Interviewer: The target is a STAS/SEC14 domain-containing protein from Chloroflexota.

Target sequence: MANHCVHRHYLNNNVHKFIFEKSDEQAVDEFCQVFEQLMREHEGSDPILMMVDLRPDGIPPFQYLLRAIRDIYSRVDNPPEFRSAYMYNRSMFLAIMRRFFSMLNLNNQRQFFENPNEPDVLQWVLEGQQPQFATDL

Starting minibinder sequence: SEERKAELEKEQEAKVKENKVLDKRIDALEATGGSPEEIQALKDQEDRVLAEFEALLDEEEAL

Predicted complex (target, then binder):
Amino acid sequence: MANHCVHRHYLNNNVHKFIFEKSDEQAVDEFCQVFEQLMREHEGSDPILMMVDLRPDGIPPFQYLLRAIRDIYSRVDNPPEFRSAYMYNRSMFLAIMRRFFSMLNLNNQRQFFENPNEPDVLQWVLEGQQPQFATDL
Amino acid sequence: SEERKAELEKEQEAKVKENKVLDKRIDALEATGGSPEEIQALKDQEDRVLAEFEALLDEEEAL
Repeated sequence: MANHCVHRHYLNNNVHKFIFEKSDEQAVDEFCQVFEQLMREHEGSDPILMMVDLRPDGIPPFQYLLRAIRDIYSRVDNPPEFRSAYMYNRSMFLAIMRRFFSMLNLNNQRQFFENPNEPDVLQWVLEGQQPQFATDL
Repeated sequence: SEERKAELEKEQEAKVKENKVLDKRIDALEATGGSPEEIQALKDQEDRVLAEFEALLDEEEAL
């Protein structure tokens, strides 16, 4: 079966992009597998840089995703910080995802981008890098 | 109860699907030059769907 959540690793700037081509439980499982692996393999104190594209099919199953993410955090000691950009098209996405993250109650950096130009999203994500390597505009 | 949680989650997902239908209808009207009044009415309906979704989440949290 084709992946419902496609993962792309931009090696130049170490950004991880996830594209939810079909926002169902399979996509959540695929996302969570990579998400947990990134947490466990991460070295250092800098945040993991992430872009999540939910424009193709919208919000995945709300409670399924919430339980899956909580389960990961219950298993991982000293989880790293994430800096995550979420790309969406419109409607009630922002309100739903704000509620999702309030219920998740994690201290991560996040920003929501409605119908964005991807370079603007990437620029915001890269501003989270540590100062010694963050010299670009 | 677990039965009530399952019912609420089914209803929550129904609201998300309803929103997706409304989004597609709005997109179609915008693409074909539909009336601003009709588009606004659909956006108002999305606001009501959101309020219903939030209420379902609140009810589940209270269990």

Designer: Every structure and every effect on binding discussed here is computed, not measured.

Interviewer: The first step makes N19M and D58R in the binder. What happens?

Designer: Predicted affinity hardly moves, so the baseline stays. Binder N19 lies against target M92, and methionine reaches target I96 as well. Meanwhile, arginine at 58 gives up the aspartate's salt bridge to target R99. A hydrophobic gain may offset an electrostatic loss, or neither may matter much.

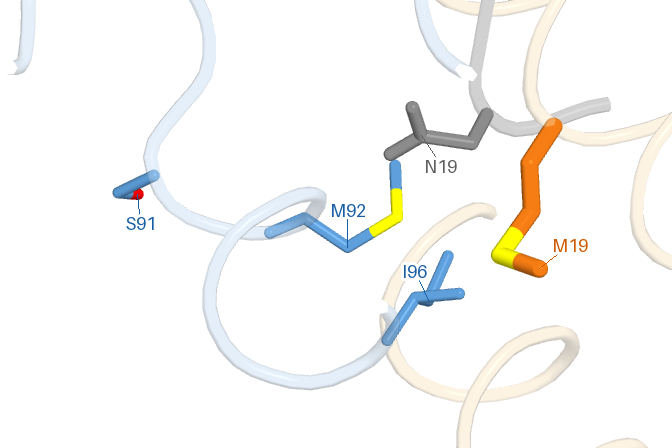
N19M beside target S91, M92 and I96, with the old side chain gray, the new one orange and target residues blue. Only one of the repeated predictions is pictured each time, with dashes for its possible hydrogen bonds; the description keeps to bonds found in a majority of the models.

Interviewer: What about E9A with E30D?

Designer: The pair is predicted to destabilize the complex and is dropped. Alanine at 9, in the binder's first helix, still touches target Q63 but cannot keep the glutamate's salt bridge to target R67. Binder E30 only grazes target R90, and aspartate loses that contact. The missing bridge is a plausible cause, though the second helix also loses contacts, including binder D58's bridge to target R99.

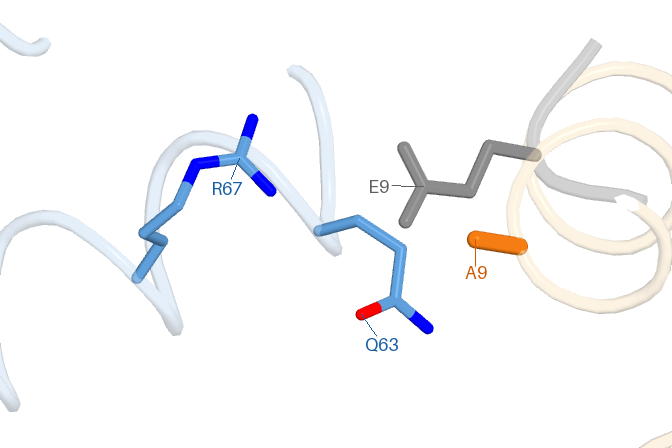
E9A with target Q63 and R67.

Interviewer: And D23T with F53M?

Designer: Predicted affinity decreases, and we keep the baseline. Binder D23 rests on target R90, while F53, in the second helix, sits against target F62 and I96. A flexible methionine might fill that hydrophobic patch less well than a ring, but the variant has no reliable modelled placement to check.

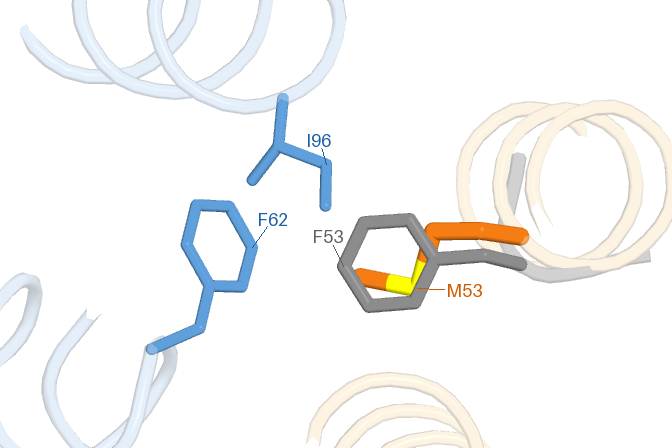
F53M with target F62 and I96.

Interviewer: Next come E9A, E46H and E61D together.

Designer: They are predicted to destabilize the complex severely, so none is kept. In the baseline, binder E9 pairs with target R67, E61 pairs with target R99 and touches M103, and E46 brushes target M92. Removing one acid and shortening another could disrupt both charge pairs, although the variant's position is too uncertain to tell.

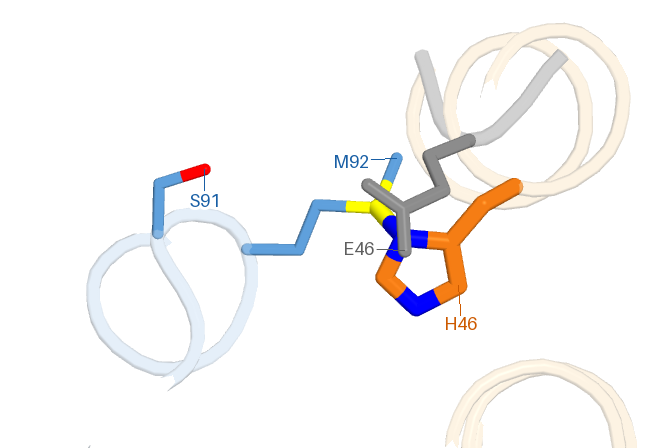
E46H with target S91 and M92.

Interviewer: How do Q12H and D23E fare?

Designer: Predicted affinity falls sharply, and the baseline stands. Binder Q12 hydrogen-bonds to target Q63, a geometry histidine may not reproduce. Glutamate at 23 keeps the charge beside target R90 but adds length. With no trustworthy arrangement of the complex, I cannot separate their effects.

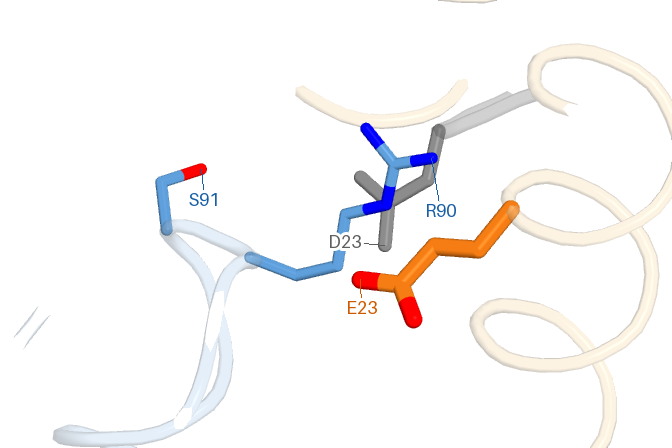
D23E with target R90 and S91.

Interviewer: What do D23N, I26W and E60Y do?

Designer: Together they are predicted to stabilize the complex, and they become the baseline. Asparagine at 23 stays against target R90. Binder I26 scarcely reaches that arginine, whereas tryptophan packs against it. Tyrosine at 60 trades the glutamate's hydrogen bond to target Q63 for packing. Aromatic rings offer broad surfaces to such long polar side chains, which may help, but the credit belongs to the set.

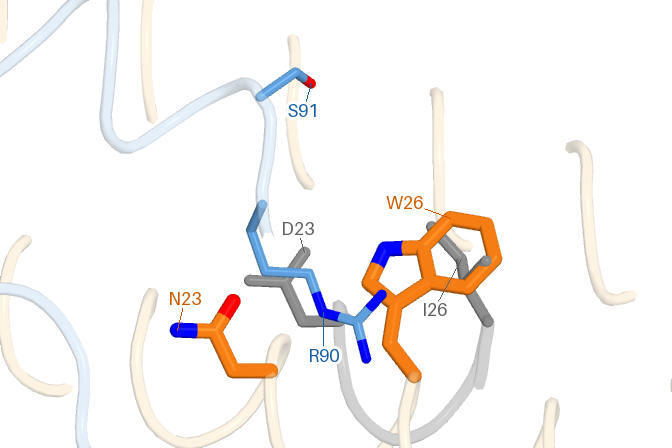
D23N and I26W with target R90 and S91.

Interviewer: From there, E13N and N19D?

Designer: Predicted affinity increases, and both are carried forward. Binder E13 lies on target P61, which the shorter asparagine touches only lightly. Aspartate at 19 keeps the contact with target M92. Elsewhere, binder K20 moves its hydrogen bond from the backbone of target S23 to that of target D57. These small shifts don't clearly explain the gain.

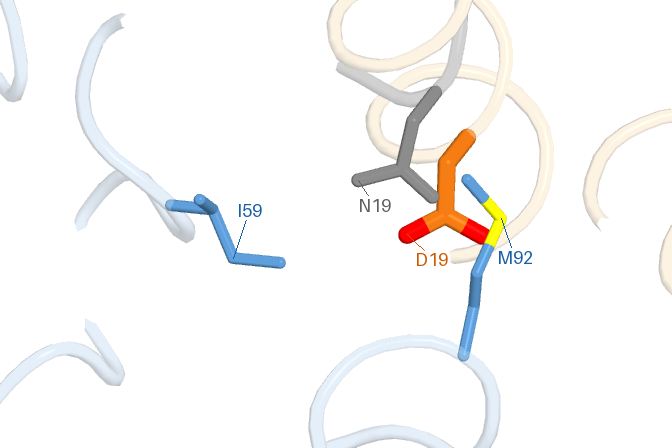
N19D with target I59 and M92.

Interviewer: What follows from E9D and E61K?

Designer: There is no appreciable change in predicted affinity, and neither is adopted. Aspartate at 9 retains the bridge to target R67 and avoids the glutamate's proximity to target E25. Lysine at 61 still touches target M103, but puts a positive charge beside target R99 where there was a salt bridge. That bridge seems dispensable here, unless E9D compensates.

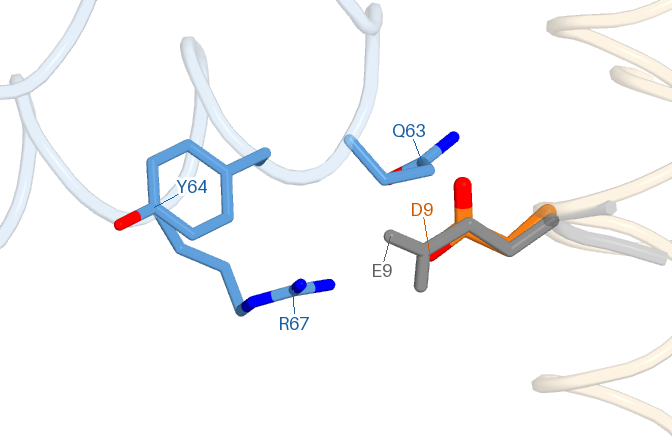
E9D with target Q63, Y64 and R67.

Interviewer: Suppose E9D comes with W26I and E46R.

Designer: The complex is predicted to be about as stable, so the baseline holds. The binder's bridge to target R67 survives again. Isoleucine at 26 loses the tryptophan's packing on target R90, and arginine at 46 loses the glutamate's hydrogen bond to target S91. Neither contact appears essential in this combination.

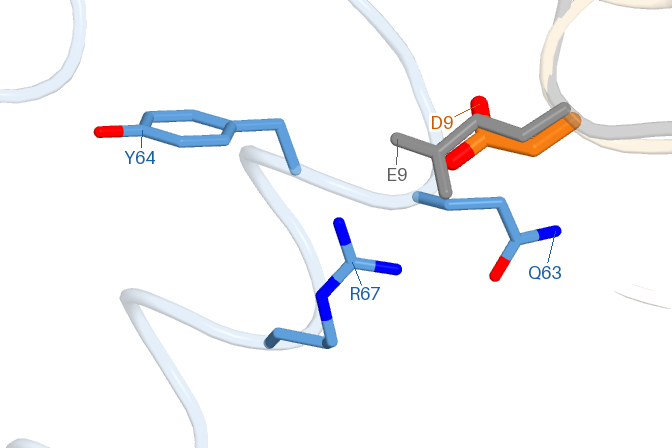
E9D with target Q63, Y64 and R67.

Interviewer: What about L50Y and F53I?

Designer: A large decrease in predicted affinity rules them out. Binder L50 sits on target M92 and A95, and F53 on target F62, M92 and I96. Tyrosine may crowd this hydrophobic patch while isoleucine underfills it. That is inference, since the variant cannot be placed with confidence.

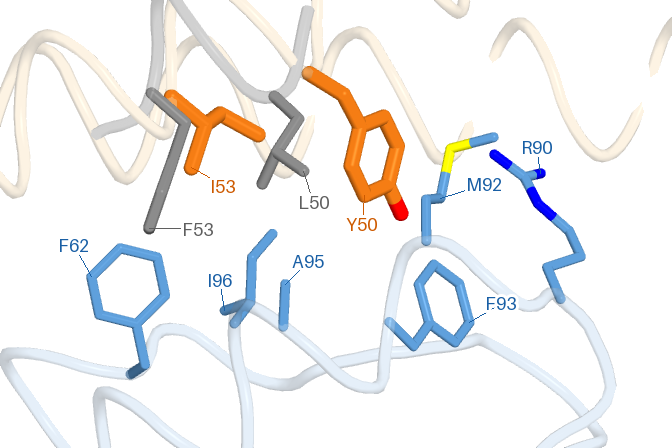
L50Y and F53I with target F62, M92, A95 and I96.

Interviewer: And K20H with F53V?

Designer: This step is predicted to destabilize the complex greatly and is discarded. Binder K20 packs against target D57, forms a salt bridge with it and hydrogen-bonds to its backbone. Histidine is shorter and mostly neutral, while valine at 53 has much less surface for target F62 and I96. Either could be responsible, and no dependable bound arrangement emerges.

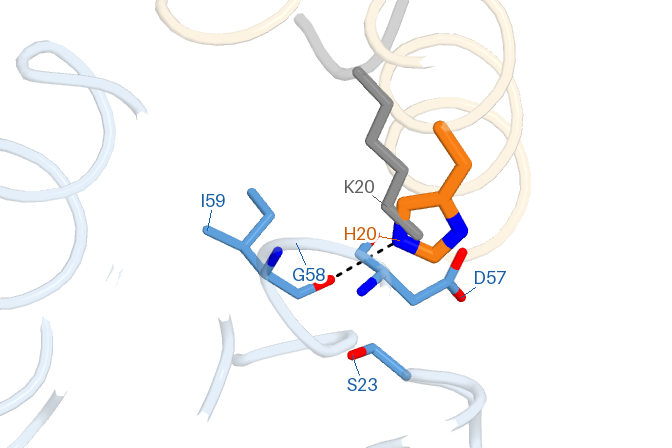
K20H with target S23, D57, G58 and I59.

Interviewer: How does L50S do alongside E61K?

Designer: Predicted affinity drops steeply, leaving the baseline in place. Serine at 50 still touches target M92 but loses the leucine's contact with target A95. Lysine at 61 has no lasting contact with target R99 or M103. Since E61K was tolerated alongside E9D, I suspect the small polar serine, a poor match for a hydrophobic surface.

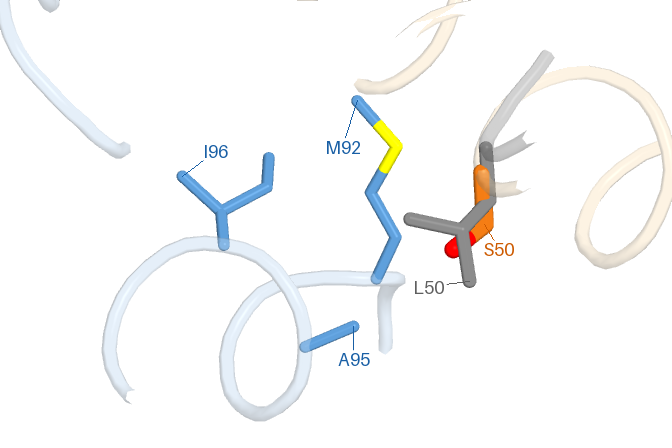
L50S with target M92, A95 and I96.

Interviewer: Now E9D, N13L and L57M.

Designer: The trio is predicted to destabilize the complex strongly and is rejected. Yet aspartate at 9 keeps the bridge to target R67, leucine at 13 packs more fully on target P61, and methionine at 57 adds target M103 to the leucine's contacts with F62 and R99. The contacts don't account for the loss. Earlier tolerance of E9D points tentatively to the other substitutions.

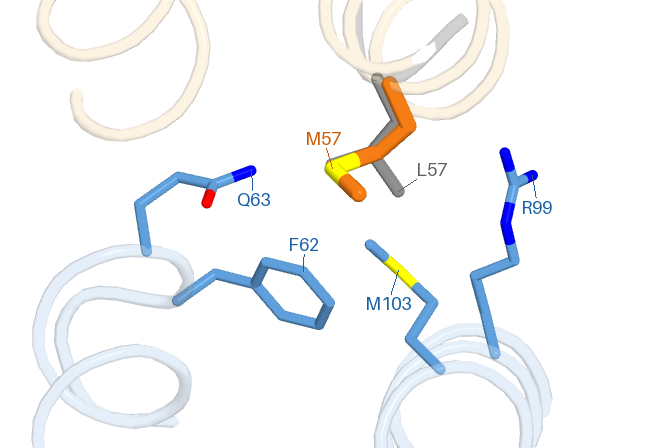
L57M with target F62, Q63, R99 and M103.

Interviewer: What happens with V16L and V49T?

Designer: Predicted affinity rises, making this the new baseline. The partners stay the same: binder position 16 meets target I59, and position 49 meets target M92. The longer leucine may fit I59 more snugly, while threonine keeps valine's shape and adds a hydroxyl. Neither substitution is tested alone.

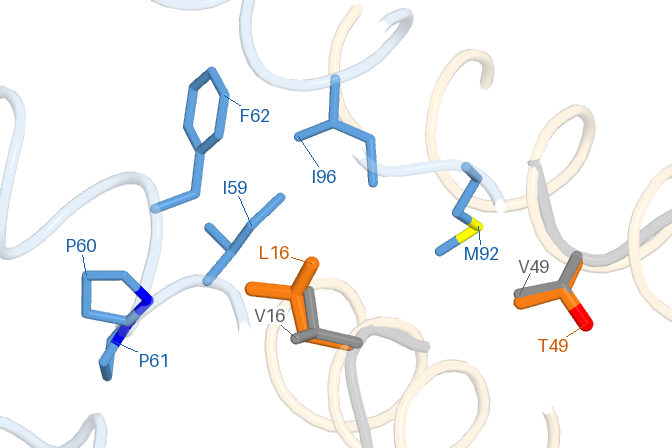
V16L and V49T with target I59, F62, M92 and I96.

Interviewer: Then E11K and E46Q?

Designer: Predicted affinity is essentially unchanged, and we retain the baseline. Binder position 11 has no persistent target contact with either charge. E46 only skims target S91 and M92, and glutamine skims just S91. Both positions look peripheral. Binder K20 also loses its hydrogen bond to the backbone of target D57, at no evident cost.

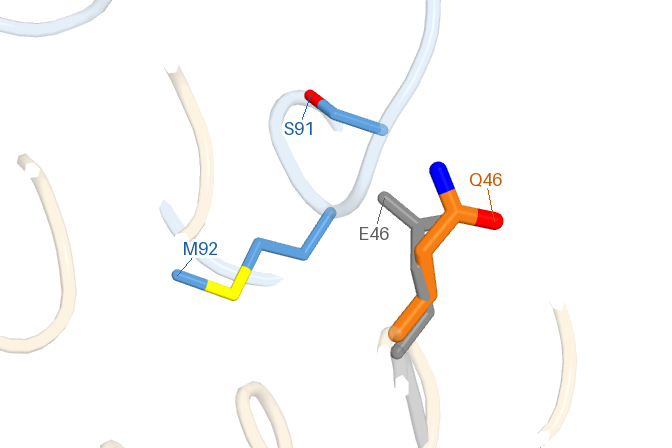
E46Q with target S91 and M92.

Interviewer: What about E9H with E46S?

Designer: They are predicted to destabilize the complex substantially, so both are dropped. Histidine at 9 keeps touching target Q63 but loses the salt bridge to target R67. Serine at 46 grazes target S91 and M92 much as glutamate does. The lost bridge is the likelier cause, consistent with the E9A variants.

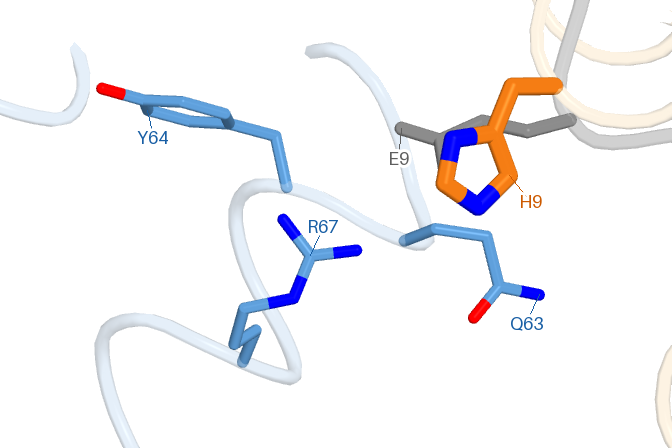
E9H with target Q63, Y64 and R67.

Interviewer: And N13Q with W26I?

Designer: Predicted affinity decreases, and the baseline remains. Glutamine at 13 stays on target P61 and adds a hydrogen bond to the backbone of target F62, while isoleucine at 26 again loses target R90. W26I was tolerated in another combination, so either the ring matters more here or position 13 prefers the shorter side chain.

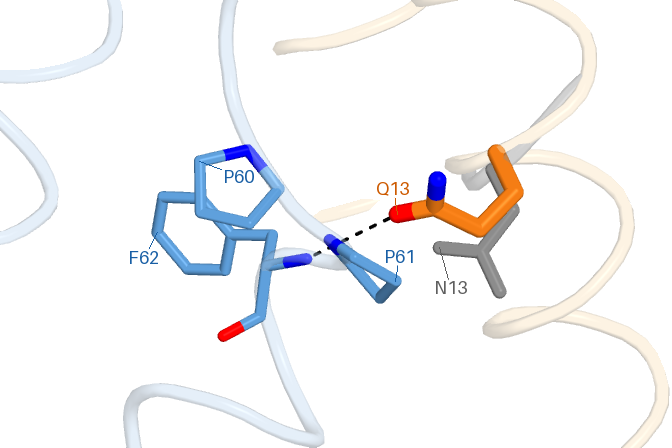
N13Q with target P60, P61 and F62.

Interviewer: What do E46Q and L57V give?

Designer: They leave predicted affinity about level and are not taken up. Glutamine at 46 remains at the fringe, grazing target R90 as well as S91 and M92. Valine at 57 preserves the leucine's contacts with target F62 and R99 and adds M103, while binder E54 gains a bridge to R99. The added contacts bring no clear benefit.

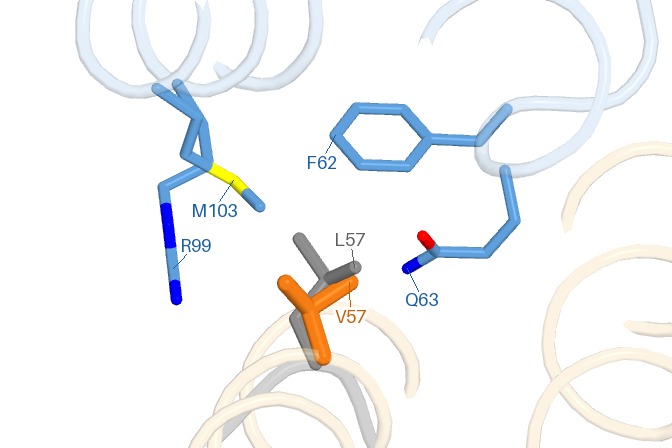
L57V with target F62, Q63, R99 and M103.

Interviewer: Which design comes out best overall?

Designer: The one carrying E13N, V16L, N19D, D23N, I26W, V49T and E60Y. Its predicted affinity is far higher than the starting design's, and its interface is modelled with confidence.

Final sequence: SEERKAELEKEQNAKLKEDKVLNKRWDALEATGGSPEEIQALKDQEDRTLAEFEALLDEYEAL

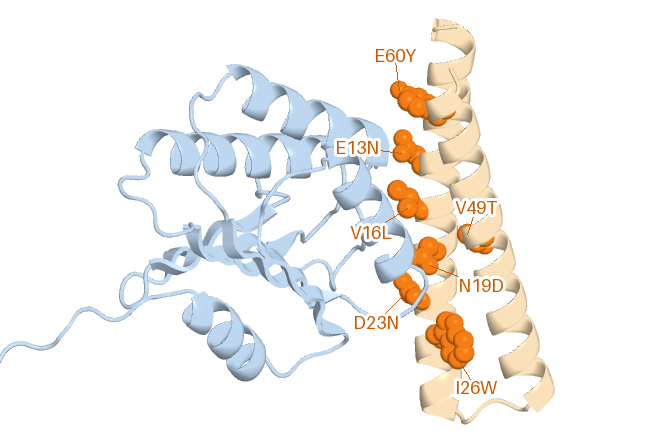
The final complex, with the target pale blue, the binder pale orange and side chains that differ from the start as orange spheres.

Interviewer: What does this target want from a binder?

Designer: The predictions favor a hydrophobic center, with binder L50 and F53 covering target F62, M92, A95 and I96. Beside them, they favor leucine at 16 against target I59, threonine at 49 against target M92, and leucine or valine at 57 against target F62 and R99.

Around that center, they favor an acid at binder position 9 for target R67, Q12 for target Q63, and K20 for target D57. The best design also has asparagines at 13 and 23, aspartate at 19, and aromatic rings at 26 and 60 against target R90 and Q63, though W26 is not always needed. Binder D58 and E61 pair with target R99, but each can be replaced in some combination, and positions 11 and 46 appear permissive.

The predictions argue against removing the negative charge at 9, replacing F53, putting a bulky or small polar residue at 50 and, more tentatively, using longer side chains at 13. Because substitutions always come in groups, these preferences are inferred, and extra contacts alone do not guarantee higher predicted affinity.